Student: The target is a STAS/SEC14 domain-containing protein from Hymenobacter, and the starting design is an 88-residue minibinder.

Target sequence: MSTPTSALLLHNMAGQVIADPAGFLRLNWSTHARTFGETCAMFTTAAAALQRYGWERILVNQLSMRPFTPQEQQWISTVWLPYAVKESHYRFGAVVVASNLLTRLATSYITTSTPELPLRYRSFDREETAISWLLMQSS

Starting binder: KKLNYDDLEAEVAKIKDPQEKAFFKKHIDTIKAGEGGLALKLQYIKNLIVEAKAFLADGSISAAQREEGEHMLKILQIFDEILEAEAQ

Structure prediction before any mutation:
Amino acid sequence: MSTPTSALLLHNMAGQVIADPAGFLRLNWSTHARTFGETCAMFTTAAAALQRYGWERILVNQLSMRPFTPQEQQWISTVWLPYAVKESHYRFGAVVVASNLLTRLATSYITTSTPELPLRYRSFDREETAISWLLMQSS
Amino acid sequence: KKLNYDDLEAEVAKIKDPQEKAFFKKHIDTIKAGEGGLALKLQYIKNLIVEAKAFLADGSISAAQREEGEHMLKILQIFDEILEAEAQ
């Protein structure tokens, strides 16, 4: 008997976008330096996949991630998040937080800049608790 | 004597890590340029303070991480004080 397996949708220097058979996307950020275009590809792939599968949930792993740059923060908050919420029906984000404070602060800028969006976002120290929370959420 | 942007910039100048320094300098520049509303800026700084305090509450961080985090928290608290005064 085969088990359902995750599907790799993108792999670049910024990280991976993975479709989890439990019905959410995984955005696993790498420790490597990345370009703005590679960051955008992670997010545009995620939005397209949410729409394609009819999903509402993203698990974001930032444990080893380099902080979002100011350019990335601006684009995510003003372009990608409004699009993903309105066009891809993104509703629930769980973040496994980085081990360093600067990365946490850079991420917090993004979520604070979008208070009107119907997005429920929550940070976690551990992936297991993040997944449990994410799967309990419903529209 | 009330805290001002010179006090804030002096603390930021003490930062050794270039990425940390650039992060805070960008936020100083953004606020001084008058971008966005004051209420949103104040909410943003208060959220960062909450995040920094949560980080510092973790007993497993290294002494170096604690020292760095305490300095970042100090900088954020100076930001908060300046913005609170401007809101009056």
């Amino acid at each position: 008997m085969s088990t359902p397996t995750s599907a790799l949708l993108l792999h670049n220097m910024a990280g991976q976008v993975i479709a989890d058979p439990a019905g959410f996307l995984r955005l696993n950020w790498s420790t490597h330096a990345r370009t703005f275009g590679e960051t955008c590809a992670m997010f545009t792939t995620a939005a397209a996949a949410l729409q394609r599968y009819g999903w509402e949930r993203i698990l974001v792993n930032q444990l080893s991630m380099r902080p979002f740059t100011p350019q990335e923060q601006q684009w995510i908050s003003t372009v990608w998040l409004p699009y993903a919420v309105k066009e891809s029906h993104y509703r629930f984000g769980a973040v496994v937080v980085a081990s360093n404070l600067l990365t946490r602060l850079a991420t917090s800028y993004i979520t604070t800049s979008t208070p009107e969006l119907p997005l429920r976002y929550r940070s976690f120290d551990r992936e297991e608790t993040a997944i449990s929370w994410l799967l309990m959420q419903s529209s | 004597k009330k805290l001002n942007y010179d006090d804030l910039e002096a603390e930021v100048a003490k930062i050794k890590d270039p990425q940390e320094k650039a992060f805070f300098k960008k936020h100083i520049d953004t606020i001084k340029a008058g971008e966005g509303g004051l209420a949103l800026k104040l909410q943003y700084i208060k959220n960062l303070i909450v995040e920094a305090k949560a980080f510092l509450a973790d007993g497993s961080i290294s002494a170096a991480q604690r020292e760095e985090g305490e300095h970042m928290l100090k900088i954020l608290q100076i930001f908060d004080e300046i913005l609170e005064a401007e809101a009056q």

What is the site like?

Tutor: It is mostly helical. The target's Leu101, Leu102, Leu105, Ala106 and Tyr109 form a hydrophobic strip, flanked by Ser99 and Asn100 at one end and Thr112 at the other, with Pro70 nearby. Every structure and binding effect we discuss is inferred by computation, not observed.

Student: With the starting design as our template, does His27→Trp in the binder weaken binding?

Tutor: Yes, predicted binding is weaker. In helix 2, His27 rests against the target's Tyr109, whereas tryptophan only grazes Tyr109 and Gln73. The larger ring apparently fits less well, so histidine stays.

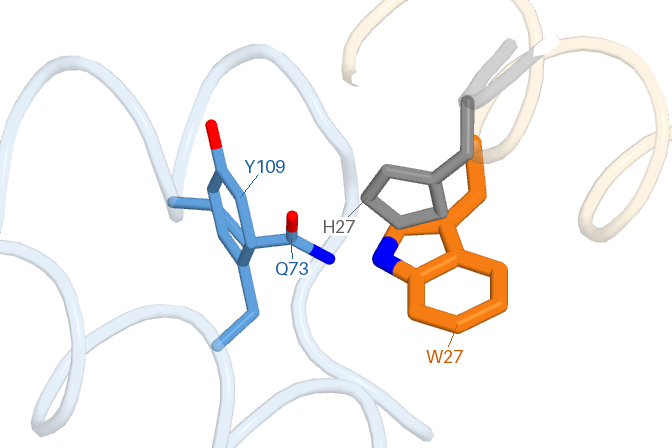
His27→Trp beside target Gln73 and Tyr109, with the old side chain gray, the new one orange and target residues blue. Only one of the repeated predictions is pictured each time, with dashes for its possible hydrogen bonds; the discussion ignores those that don't recur across predictions.

Student: Would you expect Phe23→Gln to make a better or a worse binder?

Tutor: A far worse one, by prediction. Phe23, in helix 2, lies against the target's Leu102, Leu105 and Ala106, and the mutant cannot be placed reliably on the target. A polar amide is probably a poor substitute for a ring on that greasy patch.

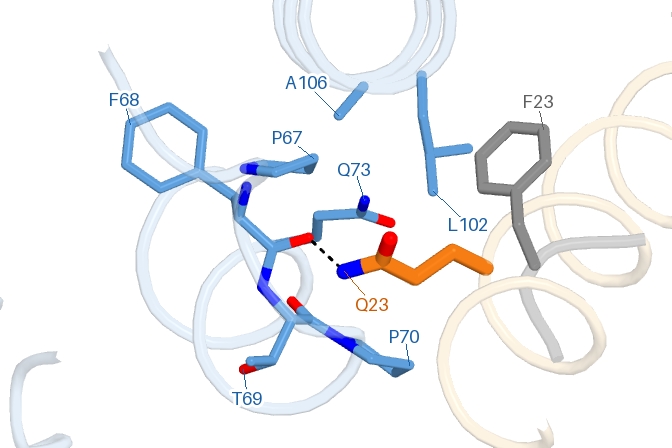
Phe23→Gln, with target residues including Pro70, Gln73, Leu102 and Ala106.

Student: Does Asp17→Ser strengthen or weaken the complex?

Tutor: It greatly weakens the modelled complex, leaving no trustworthy binding arrangement. Asp17 sits in a binder loop and only brushes the target's Leu102, so its contacts do not explain a loss this large.

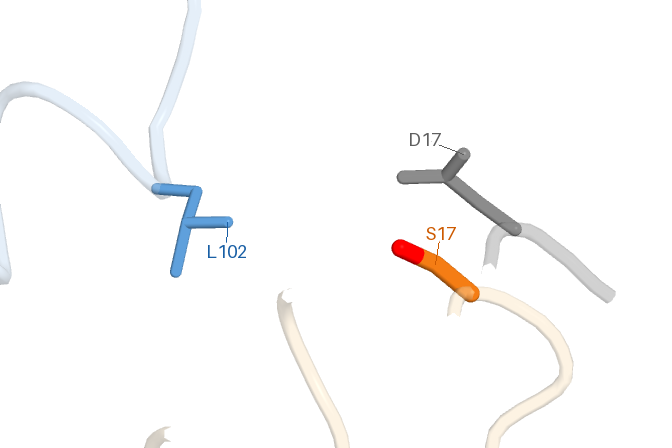
Asp17→Ser near target Leu102.

Student: Predict which way Met72→Trp shifts affinity.

Tutor: Downward; predicted affinity drops sharply. Met72, in helix 4, presses on the target's Leu101, while the mutant's position is uncertain. A rigid indole may be too bulky for a space that suits a flexible chain.

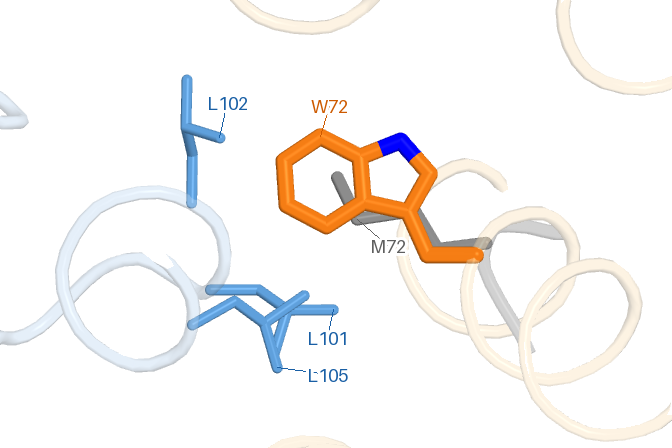
Met72→Trp with target Leu101, Leu102 and Leu105.

Student: Does Gln19→Thr make this a weaker binder?

Tutor: No, computed binding is about the same. Gln19, in helix 2, skims the target's Pro67 and Leu102. Threonine sits more snugly on Leu102, perhaps through its methyl group, but that brings no clear benefit, and the template is still the starting design.

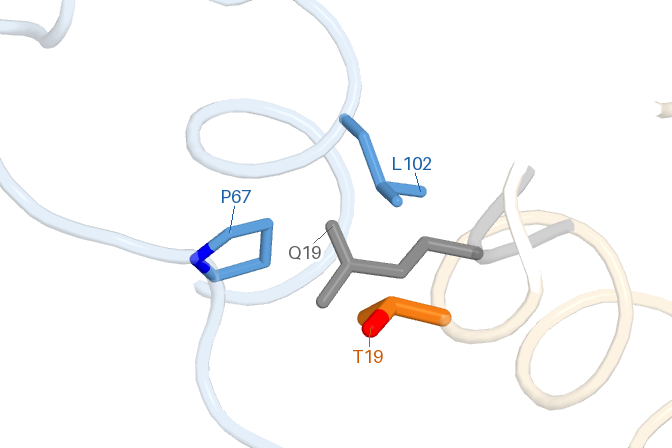
Gln19→Thr near target Pro67 and Leu102.

Student: Is the binder better or worse with Tyr44→Ile?

Tutor: Far better, the prediction says, and this mutant becomes the template. Tyr44, in helix 3, lies against the target's Tyr109 and Thr112. Isoleucine keeps both and adds Ser113. A compact, branched hydrophobic side chain seems to nestle against this part of the helix better than a long aromatic one.

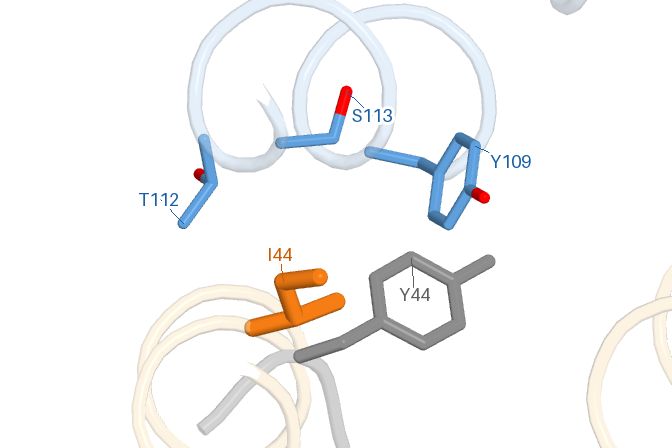
Tyr44→Ile with target Tyr109, Thr112 and Ser113.

Student: On that template, does Phe55→Met strengthen or weaken the complex?

Tutor: It is predicted to weaken it severely. Phe55, in helix 3, covers the target's Asn100, Leu101 and Arg104, and with methionine no convincing complex emerges. Hydrophobicity alone appears insufficient here; the flat ring may matter.

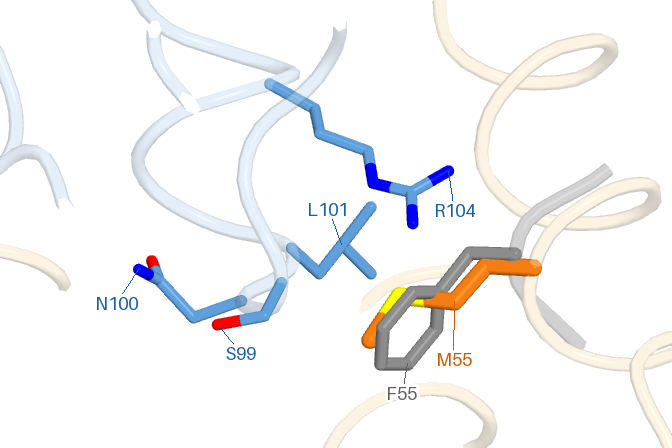
Phe55→Met laid onto the template's pose, with target Ser99, Asn100, Leu101 and Arg104.

Student: In which direction should Gly69→Phe move affinity?

Tutor: Steeply downward, as computed. Gly69, in helix 4, makes only glancing contact with the target's Leu101, and the mutant has no dependable placement. Glycine may allow a close approach that a large ring obstructs.

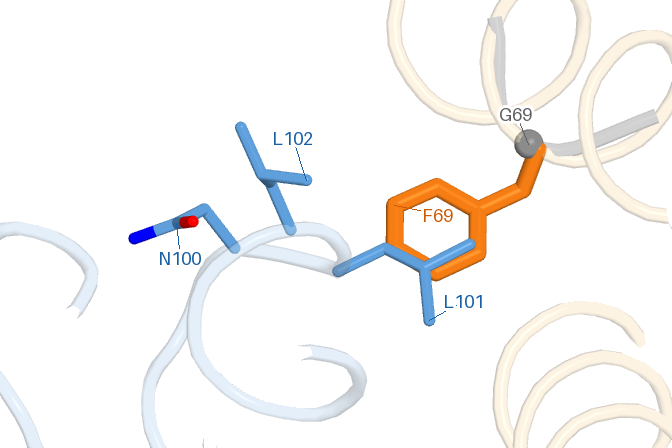
Gly69→Phe laid onto the template's pose, with target Asn100, Leu101 and Leu102.

Student: Does Phe55→Ile give a weaker binder?

Tutor: Yes, much weaker in the prediction. Where phenylalanine lies across the target's Asn100, Leu101 and Arg104, isoleucine leaves the binding geometry unresolved. Like methionine, it lacks an aromatic face, which supports the idea that this spot needs one.

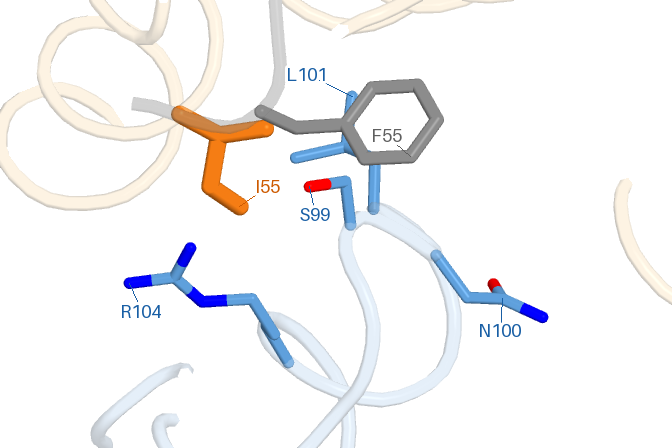
Phe55→Ile with target Ser99, Asn100, Leu101 and Arg104.

Student: How would you assess Phe23→Tyr: better or worse?

Tutor: Predicted binding is far worse. Tyrosine keeps the target's Leu102, meets Phe68, Thr69 and Pro70, and hydrogen bonds to Gln73 and the Phe68 backbone, but it leaves Leu105 and Ala106. Elsewhere, binder Glu20, Thr30 and Phe55 gain contact with target Leu102, Tyr109 and Ser99 respectively, while binder Glu51 loses Arg104 and Leu105. The hydroxyl plausibly draws the ring off the hydrophobic strip, at a cost the new contacts cannot repay.

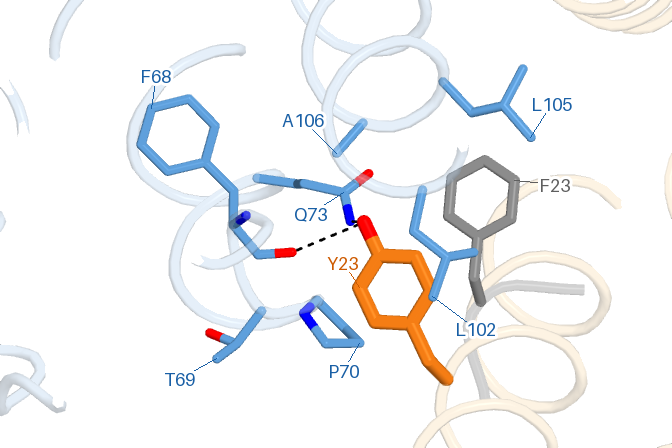
Phe23→Tyr with target Phe68, Thr69, Pro70, Gln73, Leu102, Leu105 and Ala106.

Student: Is the complex stronger or weaker with Ile44→Phe?

Tutor: Much weaker, as modelled, so isoleucine stays. Phenylalanine retains the target's Tyr109 and Thr112 but gives up Ser113, and binder Gln43 and Asn47 lose their packing against Thr112. Tyrosine also misses Ser113, suggesting that aromatic rings are the wrong shape for this position.

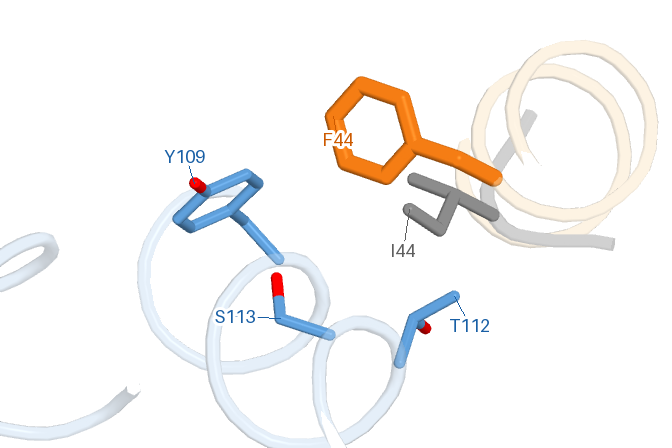
Ile44→Phe with target Tyr109, Thr112 and Ser113.

Student: Predict the shift in affinity from Glu20→Leu.

Tutor: Downward; a large drop is expected. Glu20, in helix 2, hardly reaches the target's Leu102, and leucine settles onto it. Binder Gln19, Phe24 and Phe55 also pick up target Leu102, Leu105 and Ser99 respectively. In helix 3, however, Gln43 loses its contact with target Thr112, Asn47 its hydrogen bond to that residue, and Leu48 its contact with target Ser108. Tightening one end of the interface may pry the other loose.

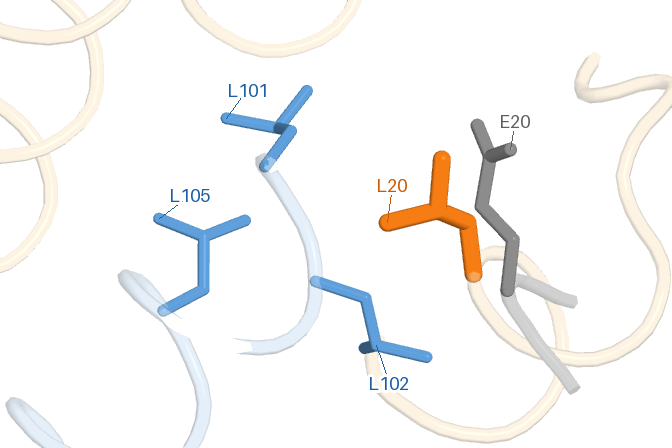
Glu20→Leu with target Leu101, Leu102 and Leu105.

Student: Does Phe55→Tyr weaken binding?

Tutor: No, predicted binding is essentially unchanged. Tyrosine covers the same target residues, Asn100, Leu101 and Arg104, consistent with the ring being what counts. Binder Gln43 and Asn47 lose their respective packing and hydrogen bond with target Thr112, and binder Gln65 its hydrogen bond to the target's Ser99 backbone, without evident net cost. That cautions against blaming Thr112 alone for the previous result. The template keeps phenylalanine.

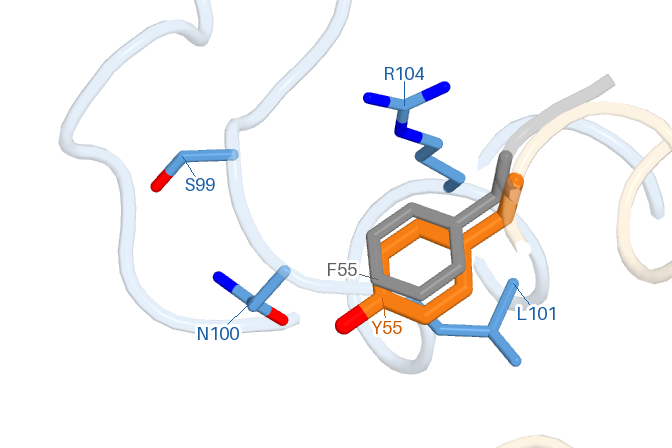
Phe55→Tyr with target Ser99, Asn100, Leu101 and Arg104.

Student: Does Lys26→Phe turn this into a better or a worse binder?

Tutor: A better one, by prediction. Lys26, in helix 2, touches the target's Pro70 in the starting design, but in the current template it merely grazes Gln74. Phenylalanine lies against Pro70, Gln74 and Tyr109. Proline and tyrosine rings make good partners for an aromatic side chain, which probably explains the gain. Phe26 joins Ile44 in the template.

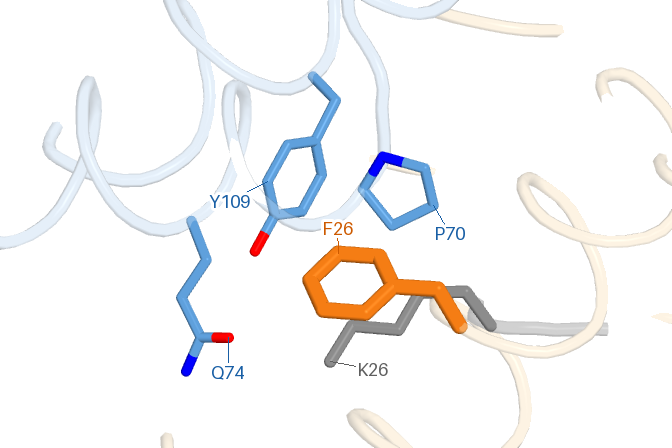
Lys26→Phe with target Pro70, Gln74 and Tyr109.

Student: Does Leu48→Met strengthen or weaken the complex?

Tutor: It strengthens the modelled complex, and the template takes it on. Leu48, in helix 3, contacts the target's Leu105 and Ser108. Methionine keeps Leu105 and trades Ser108 for Tyr109, although binder Glu51 comes away from target Arg104 and Leu105. The longer, more flexible chain may be better at bridging two large hydrophobic neighbors.

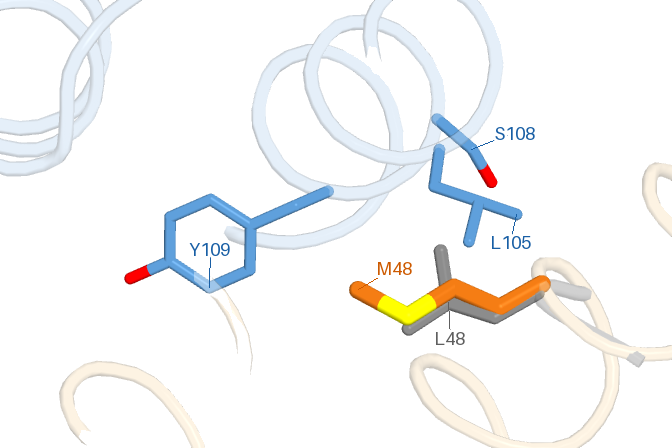
Leu48→Met with target Leu105, Ser108 and Tyr109.

Student: Which way do you predict Gln43→Asn moves affinity?

Tutor: Neither way; expected affinity is about the same, so glutamine stays. Gln43, in helix 3, leans on the target's Thr112, which the shorter asparagine scarcely reaches. Binder Asn47 swaps its hydrogen bond to Thr112 for packing, and binder Leu40 gains target Ser113. These changes may roughly cancel.

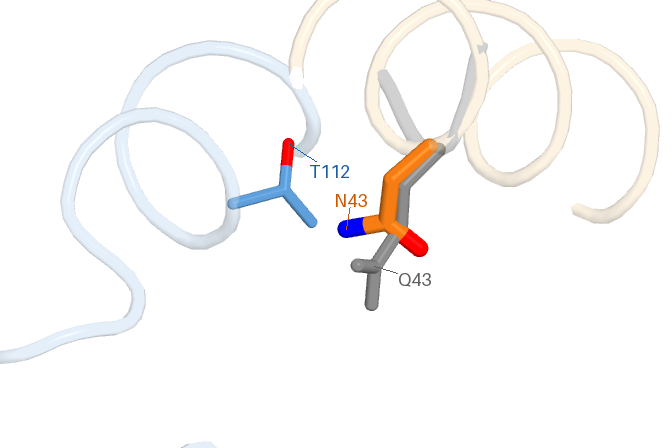
Gln43→Asn beside target Thr112.

Student: Which design is best overall?

Tutor: The template carrying Tyr44→Ile, Lys26→Phe and Leu48→Met. It is predicted to bind far better than the starting design, and its interface is modelled with confidence.

Final binder: KKLNYDDLEAEVAKIKDPQEKAFFKFHIDTIKAGEGGLALKLQIIKNMIVEAKAFLADGSISAAQREEGEHMLKILQIFDEILEAEAQ

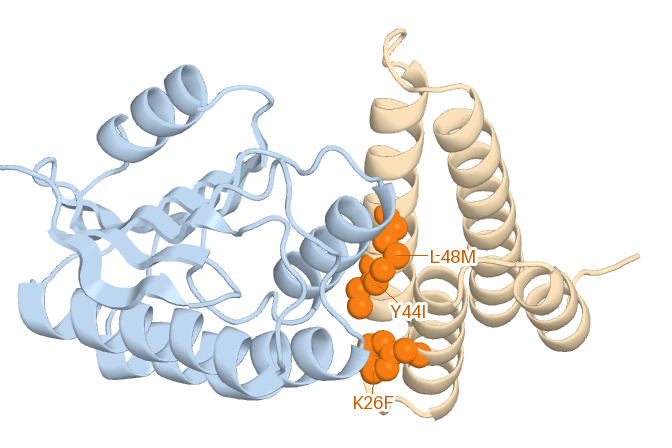
The whole final complex, with the target pale blue, the binder pale orange and the changed side chains Phe26, Ile44 and Met48 as orange spheres.

Student: What does this target want from a binder?

Tutor: The predictions favor well-fitted hydrophobic side chains along its strip. At one end, they favor Phe23 on the target's Leu102, Leu105 and Ala106, Met72 on Leu101, and phenylalanine or tyrosine at binder position 55 over Asn100 and Leu101. Toward the other, they favor flexible Met48 across target Leu105 and Tyr109, and compact Ile44 against Tyr109, Thr112 and Ser113. Alongside, aromatic Phe26 covers target Pro70 and Gln74 in the final design, while binder His27 rests on Tyr109 and hydrogen bonds to Gln73. Binder Asn47 and Gln65 add hydrogen bonds to target Thr112 and the Ser99 backbone, though these appear dispensable.

On the binder, the predictions disfavor polar groups at position 23, aromatic rings at 44, methionine or isoleucine at 55, tryptophan at 27 or 72, and phenylalanine at 69. They also favor keeping Asp17 and Glu20, despite their modest contacts. Extra contacts alone are no guarantee of better predicted binding, especially when they displace existing packing.